# Substitutions in a minibinder against a DUF6950 family protein

The target is a DUF6950 family protein from Alphaproteobacteria.

Target sequence: MADDITARLWAFLEPFDGKAVEWGVDDCSAWCAAWARDCGHDVHLPAYASEDEARALIDAAGGLVNVWDNVCASAGVCERIGDPQSGDVGIIPTNRFGPVGVIWADNGLACWRLKTSGLWLKPRTFIKTWAIT

Starting binder sequence: NFNVKLKDFDDVEEMKPGLKPPKEDFDYGKMGEILISLAVSSKSKEELKEKFKKLEKEVQSMSEEDREISIKAIKTFLEYLEAPNV

Here is the predicted structure of the unmutated complex.
Amino acid sequence: MADDITARLWAFLEPFDGKAVEWGVDDCSAWCAAWARDCGHDVHLPAYASEDEARALIDAAGGLVNVWDNVCASAGVCERIGDPQSGDVGIIPTNRFGPVGVIWADNGLACWRLKTSGLWLKPRTFIKTWAIT
Amino acid sequence: NFNVKLKDFDDVEEMKPGLKPPKEDFDYGKMGEILISLAVSSKSKEELKEKFKKLEKEVQSMSEEDREISIKAIKTFLEYLEAPNV
């Protein structure tokens, strides 16, 4: 139920407030995968340890959406049909940085990983969302 | 070169700093407008940081809670401008 997953999300996020980001561990995409695993889904990104390695993986796959399509298909995690729901992971467009990974919460808010914490955004649109139940 | 444009922010309706639940009575919209305006008017990251130091002094007159939110918003906005794209 939404209240249970919302409370679980807050508990998951708490350790990241004030924690320096580590590529391949808890960056924008990696922490989305970690959240999905916290919820019981076998979601594992390809290994990388730097921004350059992450970009190379994205380029080789043909884009960030393709990376997530492959990983979610392997884990049996389905695309969310309709509006994002609390706990879902997804990709939003940004004017400044291109596509980025987020964790969705209630009321159209999405959580974005930053260098030492995070940011709640209310995006106007999204590219793709995967259902985390 | 540092080049922040107003259109860089057309993709979101609002931004709220940190990973804690937002405070109901804090005007996050107004704070966001101030931070964006300072960034758009700055020619360099160094110039923006100097403006933010001045803003941090101005917010010292706020209540402790509002001051903490404001300082977090300033730091978070700088990190947002440098956010990773993976």

All structures and binding outcomes described here are computed predictions rather than measurements.

Trial 1. If the binder is given T76L, it is predicted to bind the target better. In the binder's third helix, Thr76 rests against target Leu119, whereas leucine meets target Leu114 and Ser117. The longer, nonpolar side chain plausibly suits this partly hydrophobic patch. The variant becomes the running best.

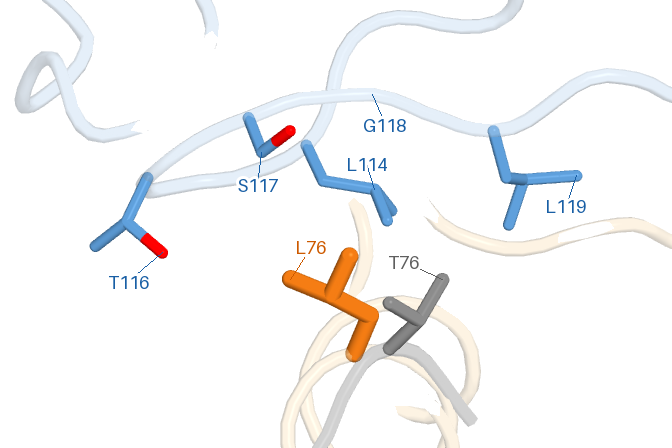
T76L near target Leu114, Ser117 and Leu119, with the old side chain gray, the new one orange and target residues blue. In every panel, a dashed line is a polar contact in that particular model; the text follows the consensus of the predictions, so the two can differ.

Trial 2. The K16R and P17F variant outperforms the running best in predicted binding. In the binder's first strand, Arg16 preserves lysine's packing and backbone hydrogen bond with target Trp120. In the adjoining loop, Pro17 only grazes the target, while phenylalanine lies against target Leu114 and Leu119. This nonpolar contact may explain the gain, but neither substitution is tested alone. Both are carried forward.

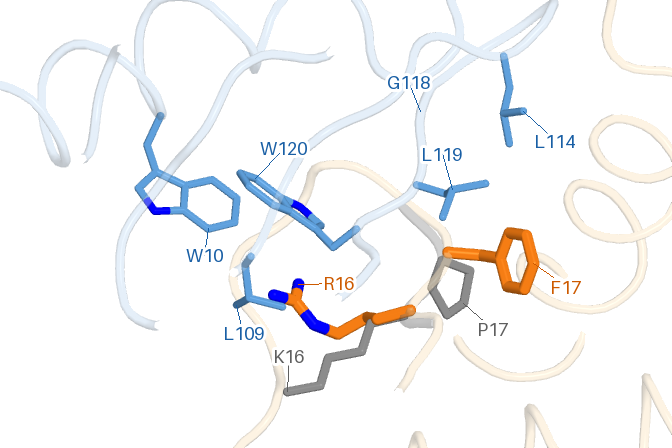
K16R and P17F beside target Leu114, Leu119 and Trp120.

Trial 3. Following D11L and E14Y, the modelled complex shows improved binding. Binder loop residue 11 gives up a hydrogen bond to the backbone of target Asn95, but extends its packing from Thr94 and Asn95 to Pro93. On the binder strand, Tyr14 retains contact with target Leu109 and the backbone bond to Lys122, though not the packing against that lysine. Less polar side chains may suit one or both sites, and both are kept.

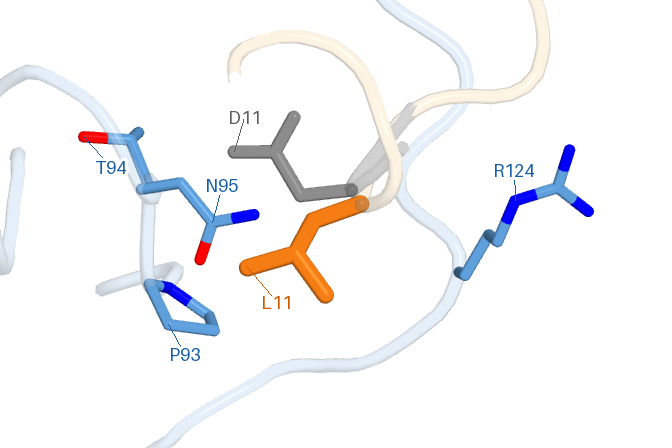
D11L among target Pro93, Thr94, Asn95 and Arg124.

Trial 4. The R16V and Y80M variant is one to drop, as it is predicted to bind worse. Binder Val16 keeps the contacts with target Trp120. In the third helix, Met80 meets target Phe97, Trp112 and Leu119 as tyrosine does, and adds Leu114. A ring may fit these aromatic neighbours better, although the cost could equally come from position 16.

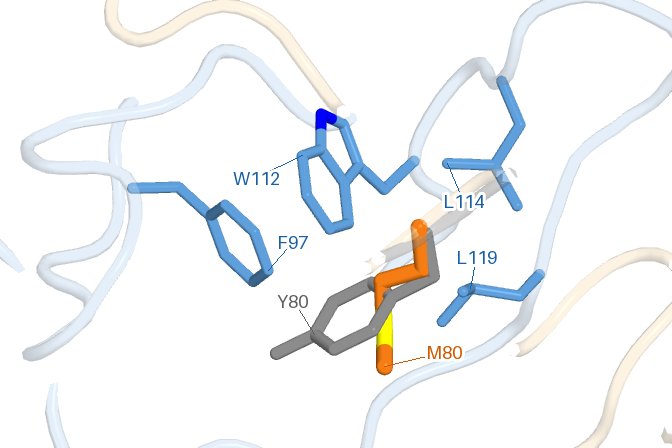
Y80M beside target Phe97, Trp112, Leu114 and Leu119.

Trial 5. R16Y with E79L is expected to impair binding severely. Binder Tyr16 holds on to target Trp120 and adds Leu109. In the third helix, Glu79 hydrogen-bonds to the backbone of target Lys115 and Thr116 and to the threonine side chain, whereas leucine merely touches Thr116. Losing this polar network is a likely cause, though the pairing leaves it unproven. Neither substitution is kept.

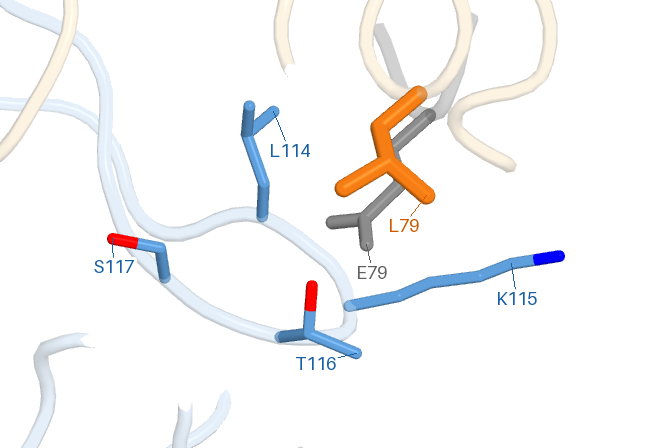
E79L at the target loop from Leu114 to Ser117.

Trial 6. Given E13D, the binder is predicted to bind about as well as before. The shorter acid on the binder strand stops packing against target Lys122, but keeps the backbone bond to it and the salt bridge with target Arg124. These surviving interactions appear sufficient, and the running best retains Glu13.

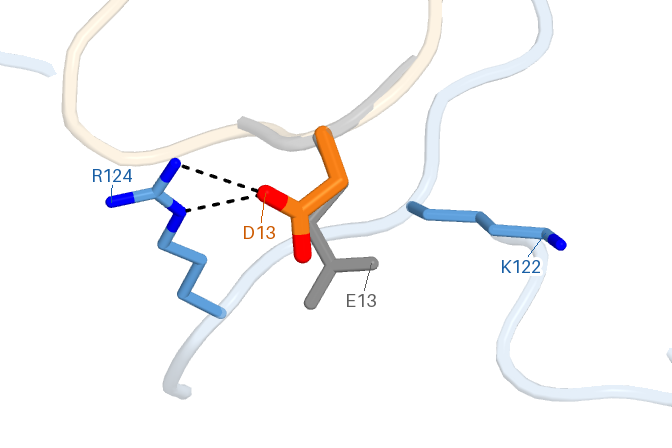
E13D beside target Lys122 and Arg124.

Trial 7. The D8V variant underperforms the running best in computed binding. Binder loop residue Asp8 lies against target Arg96 and forms a salt bridge with it. Valine cannot pair with that charge and only brushes target Thr94 and Asn95, while binder Asn3 also loses its backbone bond to Arg96. This suggests that an acid helps secure the target loop, and Asp8 stays.

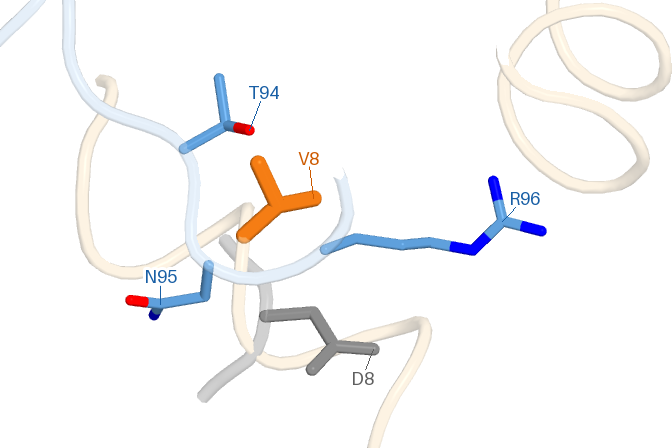
D8V near target Thr94, Asn95 and Arg96.

Trial 8. Following G18W, the complex shows improved binding in the prediction. Binder loop residue Gly18 shares a backbone hydrogen bond with target Gly118; tryptophan loses it and makes little contact of its own. Binder Leu19 gains a backbone bond to target Trp120, but other contacts lapse, including that of binder Phe17 with target Leu114. The contacts do not clearly explain the gain. The variant becomes the running best.

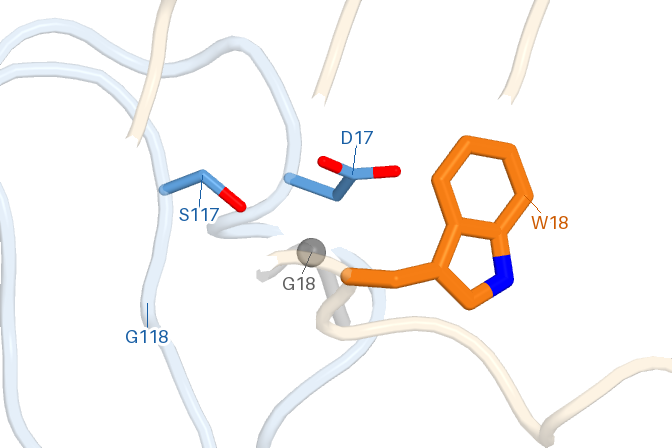
G18W near target Asp17, Ser117 and Gly118.

Trial 9. The L11F and E79P variant is discarded, with far worse predicted binding. It cannot be placed reliably on the target, so its contacts are unknown. Proline cannot reproduce the hydrogen bonds from binder Glu79 to target Lys115 and Thr116 and may distort the helix, while phenylalanine may crowd the site of binder Leu11 beside target Pro93. Either could be responsible.

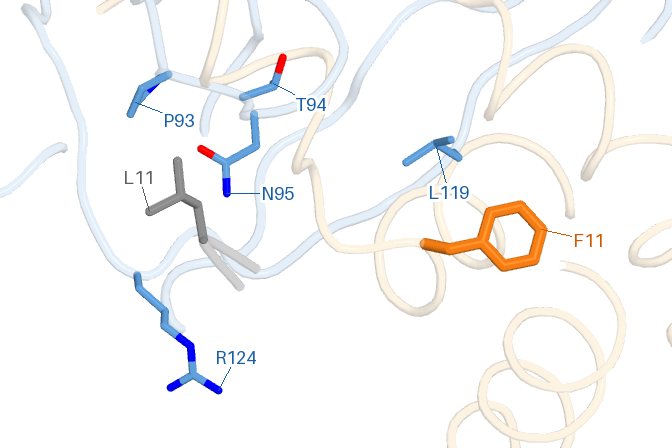
L11F near target Pro93, Thr94 and Asn95, with the variant laid onto the earlier design's pose.

Trial 10. E13D, now in the binder carrying Trp18, is expected to make little difference to binding. Here binder Glu13 forms its salt bridge with target Lys122, and aspartate switches to target Arg124 while preserving the backbone bond to Lys122. Either basic neighbour seems an adequate partner. The running best is unchanged.

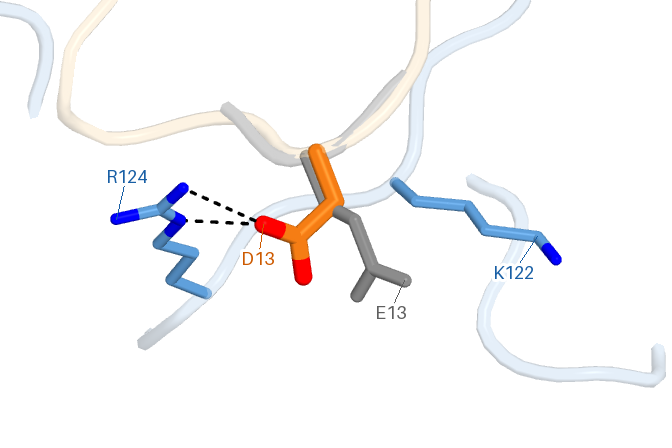
E13D with target Lys122 and Arg124.

Trial 11. If the binder receives D10N, it is predicted to bind far worse. This loop position keeps its backbone hydrogen bond to target Arg124, but binder Leu11 and Ala83 lose their packing against target Asn95 and Phe97, respectively. The negative charge may help shape the binder loop, although the contacts at position 10 do not explain so large a loss. Asp10 is retained.

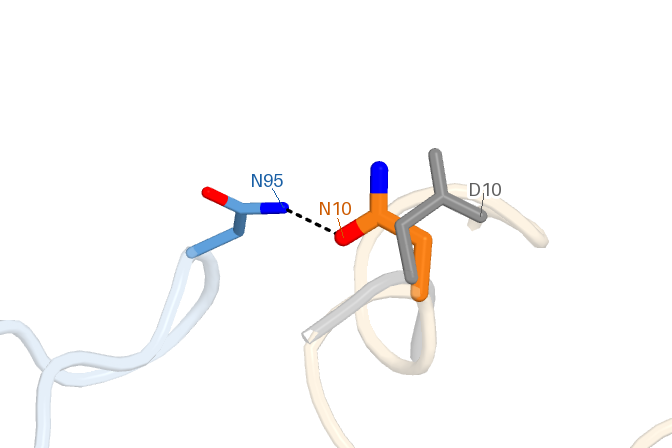
D10N near target Asn95.

Trial 12. The V12Q variant parallels the running best in predicted binding. Just before the binder strand, Val12 skims target residues Leu121 to Arg124, and the longer glutamine settles against Leu121. The added contact brings no evident benefit, suggesting a peripheral position, and Val12 remains.

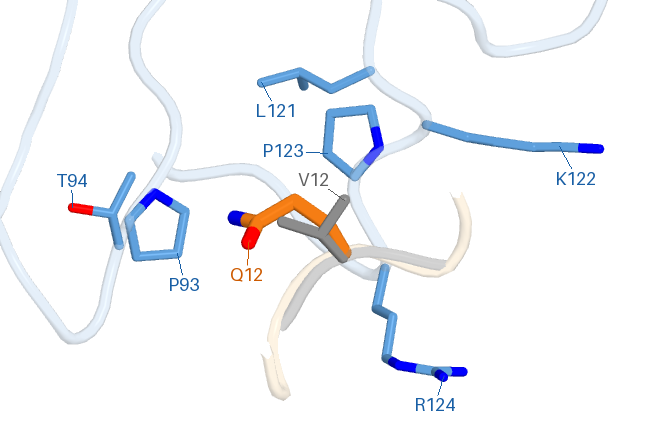
V12Q alongside target Leu121, Lys122, Pro123 and Arg124.

Trial 13. Following W18F and K72G, the modelled complex shows impaired binding. Either aromatic residue at binder position 18 has only marginal target contact. Glycine at 72 removes a salt bridge with target Asp17 and may also loosen the binder's third helix. That is the readier explanation, but a cost from W18F cannot be excluded. Both are set aside.

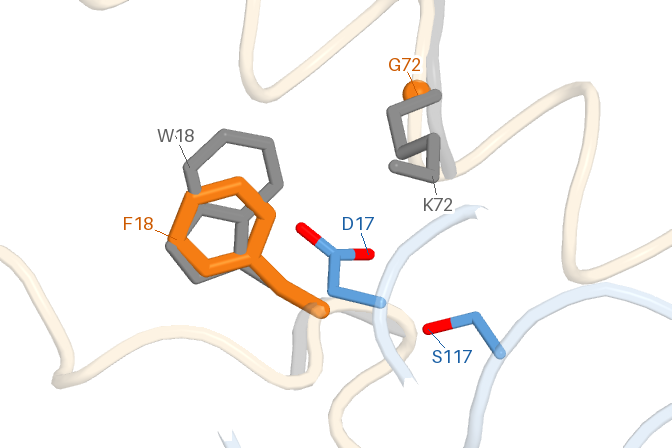
W18F and K72G with target Asp17 and Ser117.

Trial 14. The L76M variant offers no real gain or loss in predicted binding. Methionine keeps leucine's contacts with target Leu114 and Ser117 and also reaches Leu119, while binder Lys20 loses its salt bridge with target Asp17. The patch appears to accept either nonpolar side chain, and the running best keeps Leu76.

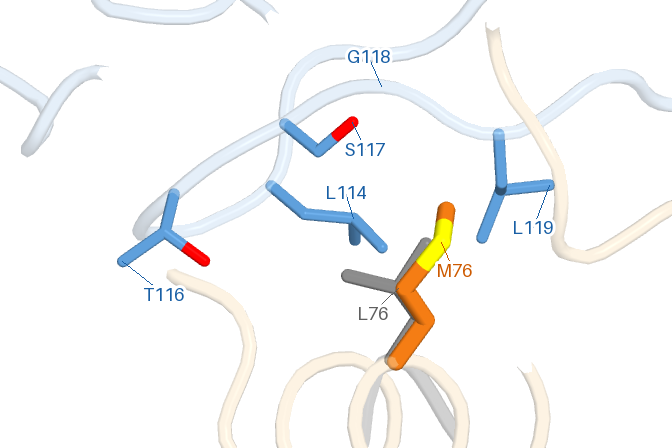
L76M beside target Leu114, Ser117 and Leu119.

Trial 15. Y14F is predicted to impair binding greatly. Without its hydroxyl, binder residue 14 still touches target Leu109 and bonds to the backbone of Lys122, but no longer packs against that lysine. Binder Met15 also parts from target Leu119, and binder Lys20 from target Asp17. No hydrogen bond from the hydroxyl to the target is seen, so the size of the loss is poorly explained. Tyr14 stays.

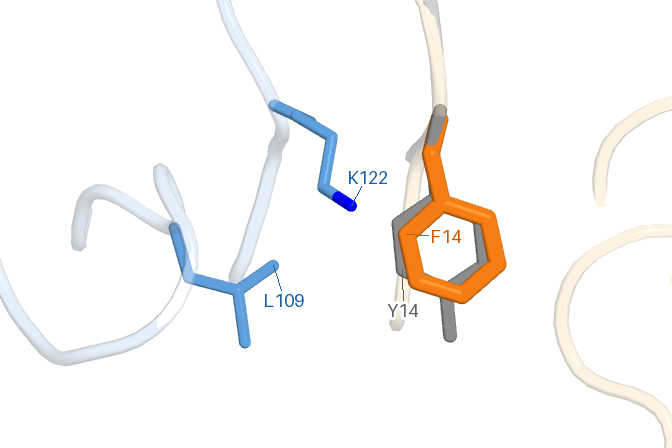
Y14F beside target Leu109 and Lys122.

Trial 16. Given Y14G and R16Q, the binder is expected to bind far worse. Gly14 loses both the packing against target Leu109 and Lys122 and the backbone bond to Lys122. Binder Gln16 preserves the contacts with target Trp120 and adds Leu109. Flexible glycine plausibly weakens the pairing of binder and target strands, though its effect is not isolated. Neither substitution is adopted.

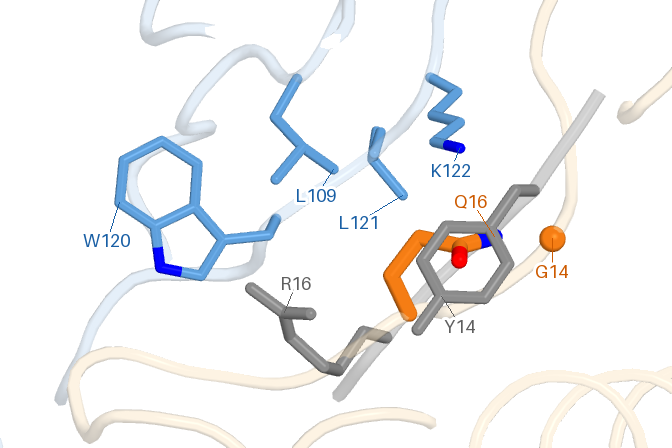
Y14G and R16Q with target Leu109, Trp120, Leu121 and Lys122.

Trial 17. The V12A and E79L variant falls far below the running best in predicted binding. No dependable bound arrangement emerges. Alanine trims a binder side chain with little target contact, whereas leucine removes the carboxylate that bonds to target Lys115 and Thr116. Every replacement of binder Glu79 accompanies a large loss, which implicates it, although it is never changed alone. The variant is rejected.

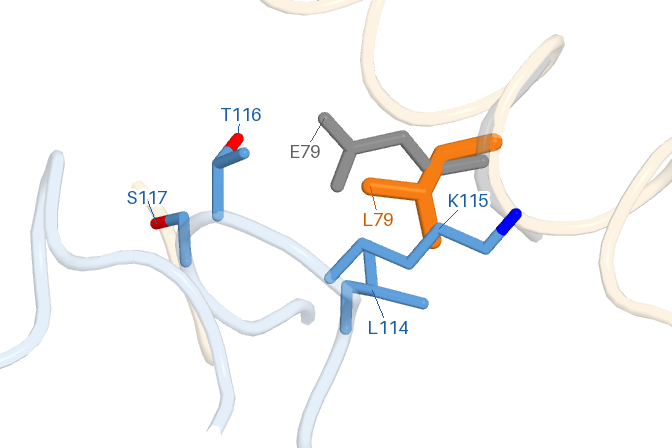
E79L near target Lys115 and Thr116, with the variant laid onto the earlier design's pose.

The overall best design comes from trial 8 and carries D11L, E14Y, K16R, P17F, G18W and T76L. It is predicted to bind far better than the starting design, and its interface is modelled with confidence.

Final binder sequence: NFNVKLKDFDLVEYMRFWLKPPKEDFDYGKMGEILISLAVSSKSKEELKEKFKKLEKEVQSMSEEDREISIKAIKLFLEYLEAPNV

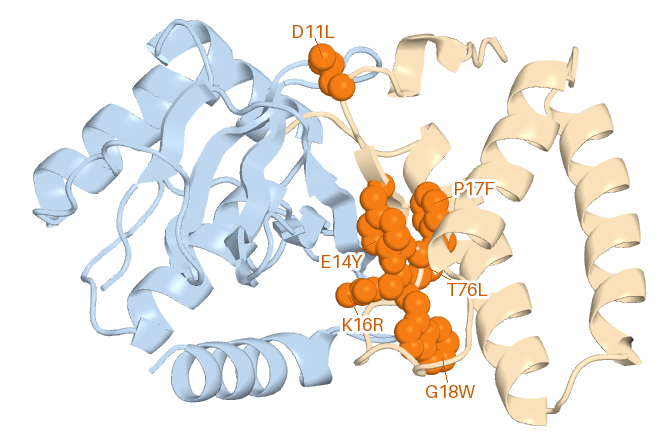
The final complex, with the target pale blue, the binder pale orange and side chains that differ from the start as orange spheres.

The predictions favor a binder whose backbone, from residues 11 to 16, pairs with target Trp120, Lys122 and Arg124. Within and around this stretch, they prefer aspartate at binder position 8, facing target Arg96, aspartate at 10 and tyrosine at 14. Position 13 accepts either acid, and 12 accepts valine or glutamine. Binder Leu11, Arg16 and Phe17 are supported only as members of pairs, while tryptophan at 18 improves on glycine for unclear reasons.

On the binder's third helix, the predictions favor leucine or methionine at 76, against target Leu114. Paired substitutions also point to glutamate at 79 for the target's Lys115 and Thr116, tyrosine at 80 for its Phe97 and Trp112, and lysine at 72 for its Asp17. The changes to avoid in the binder are neutralizing Asp8 or Asp10, removing even the hydroxyl of Tyr14 and, less certainly, replacing Glu79 or putting glycine or proline into the contacting strand or helix.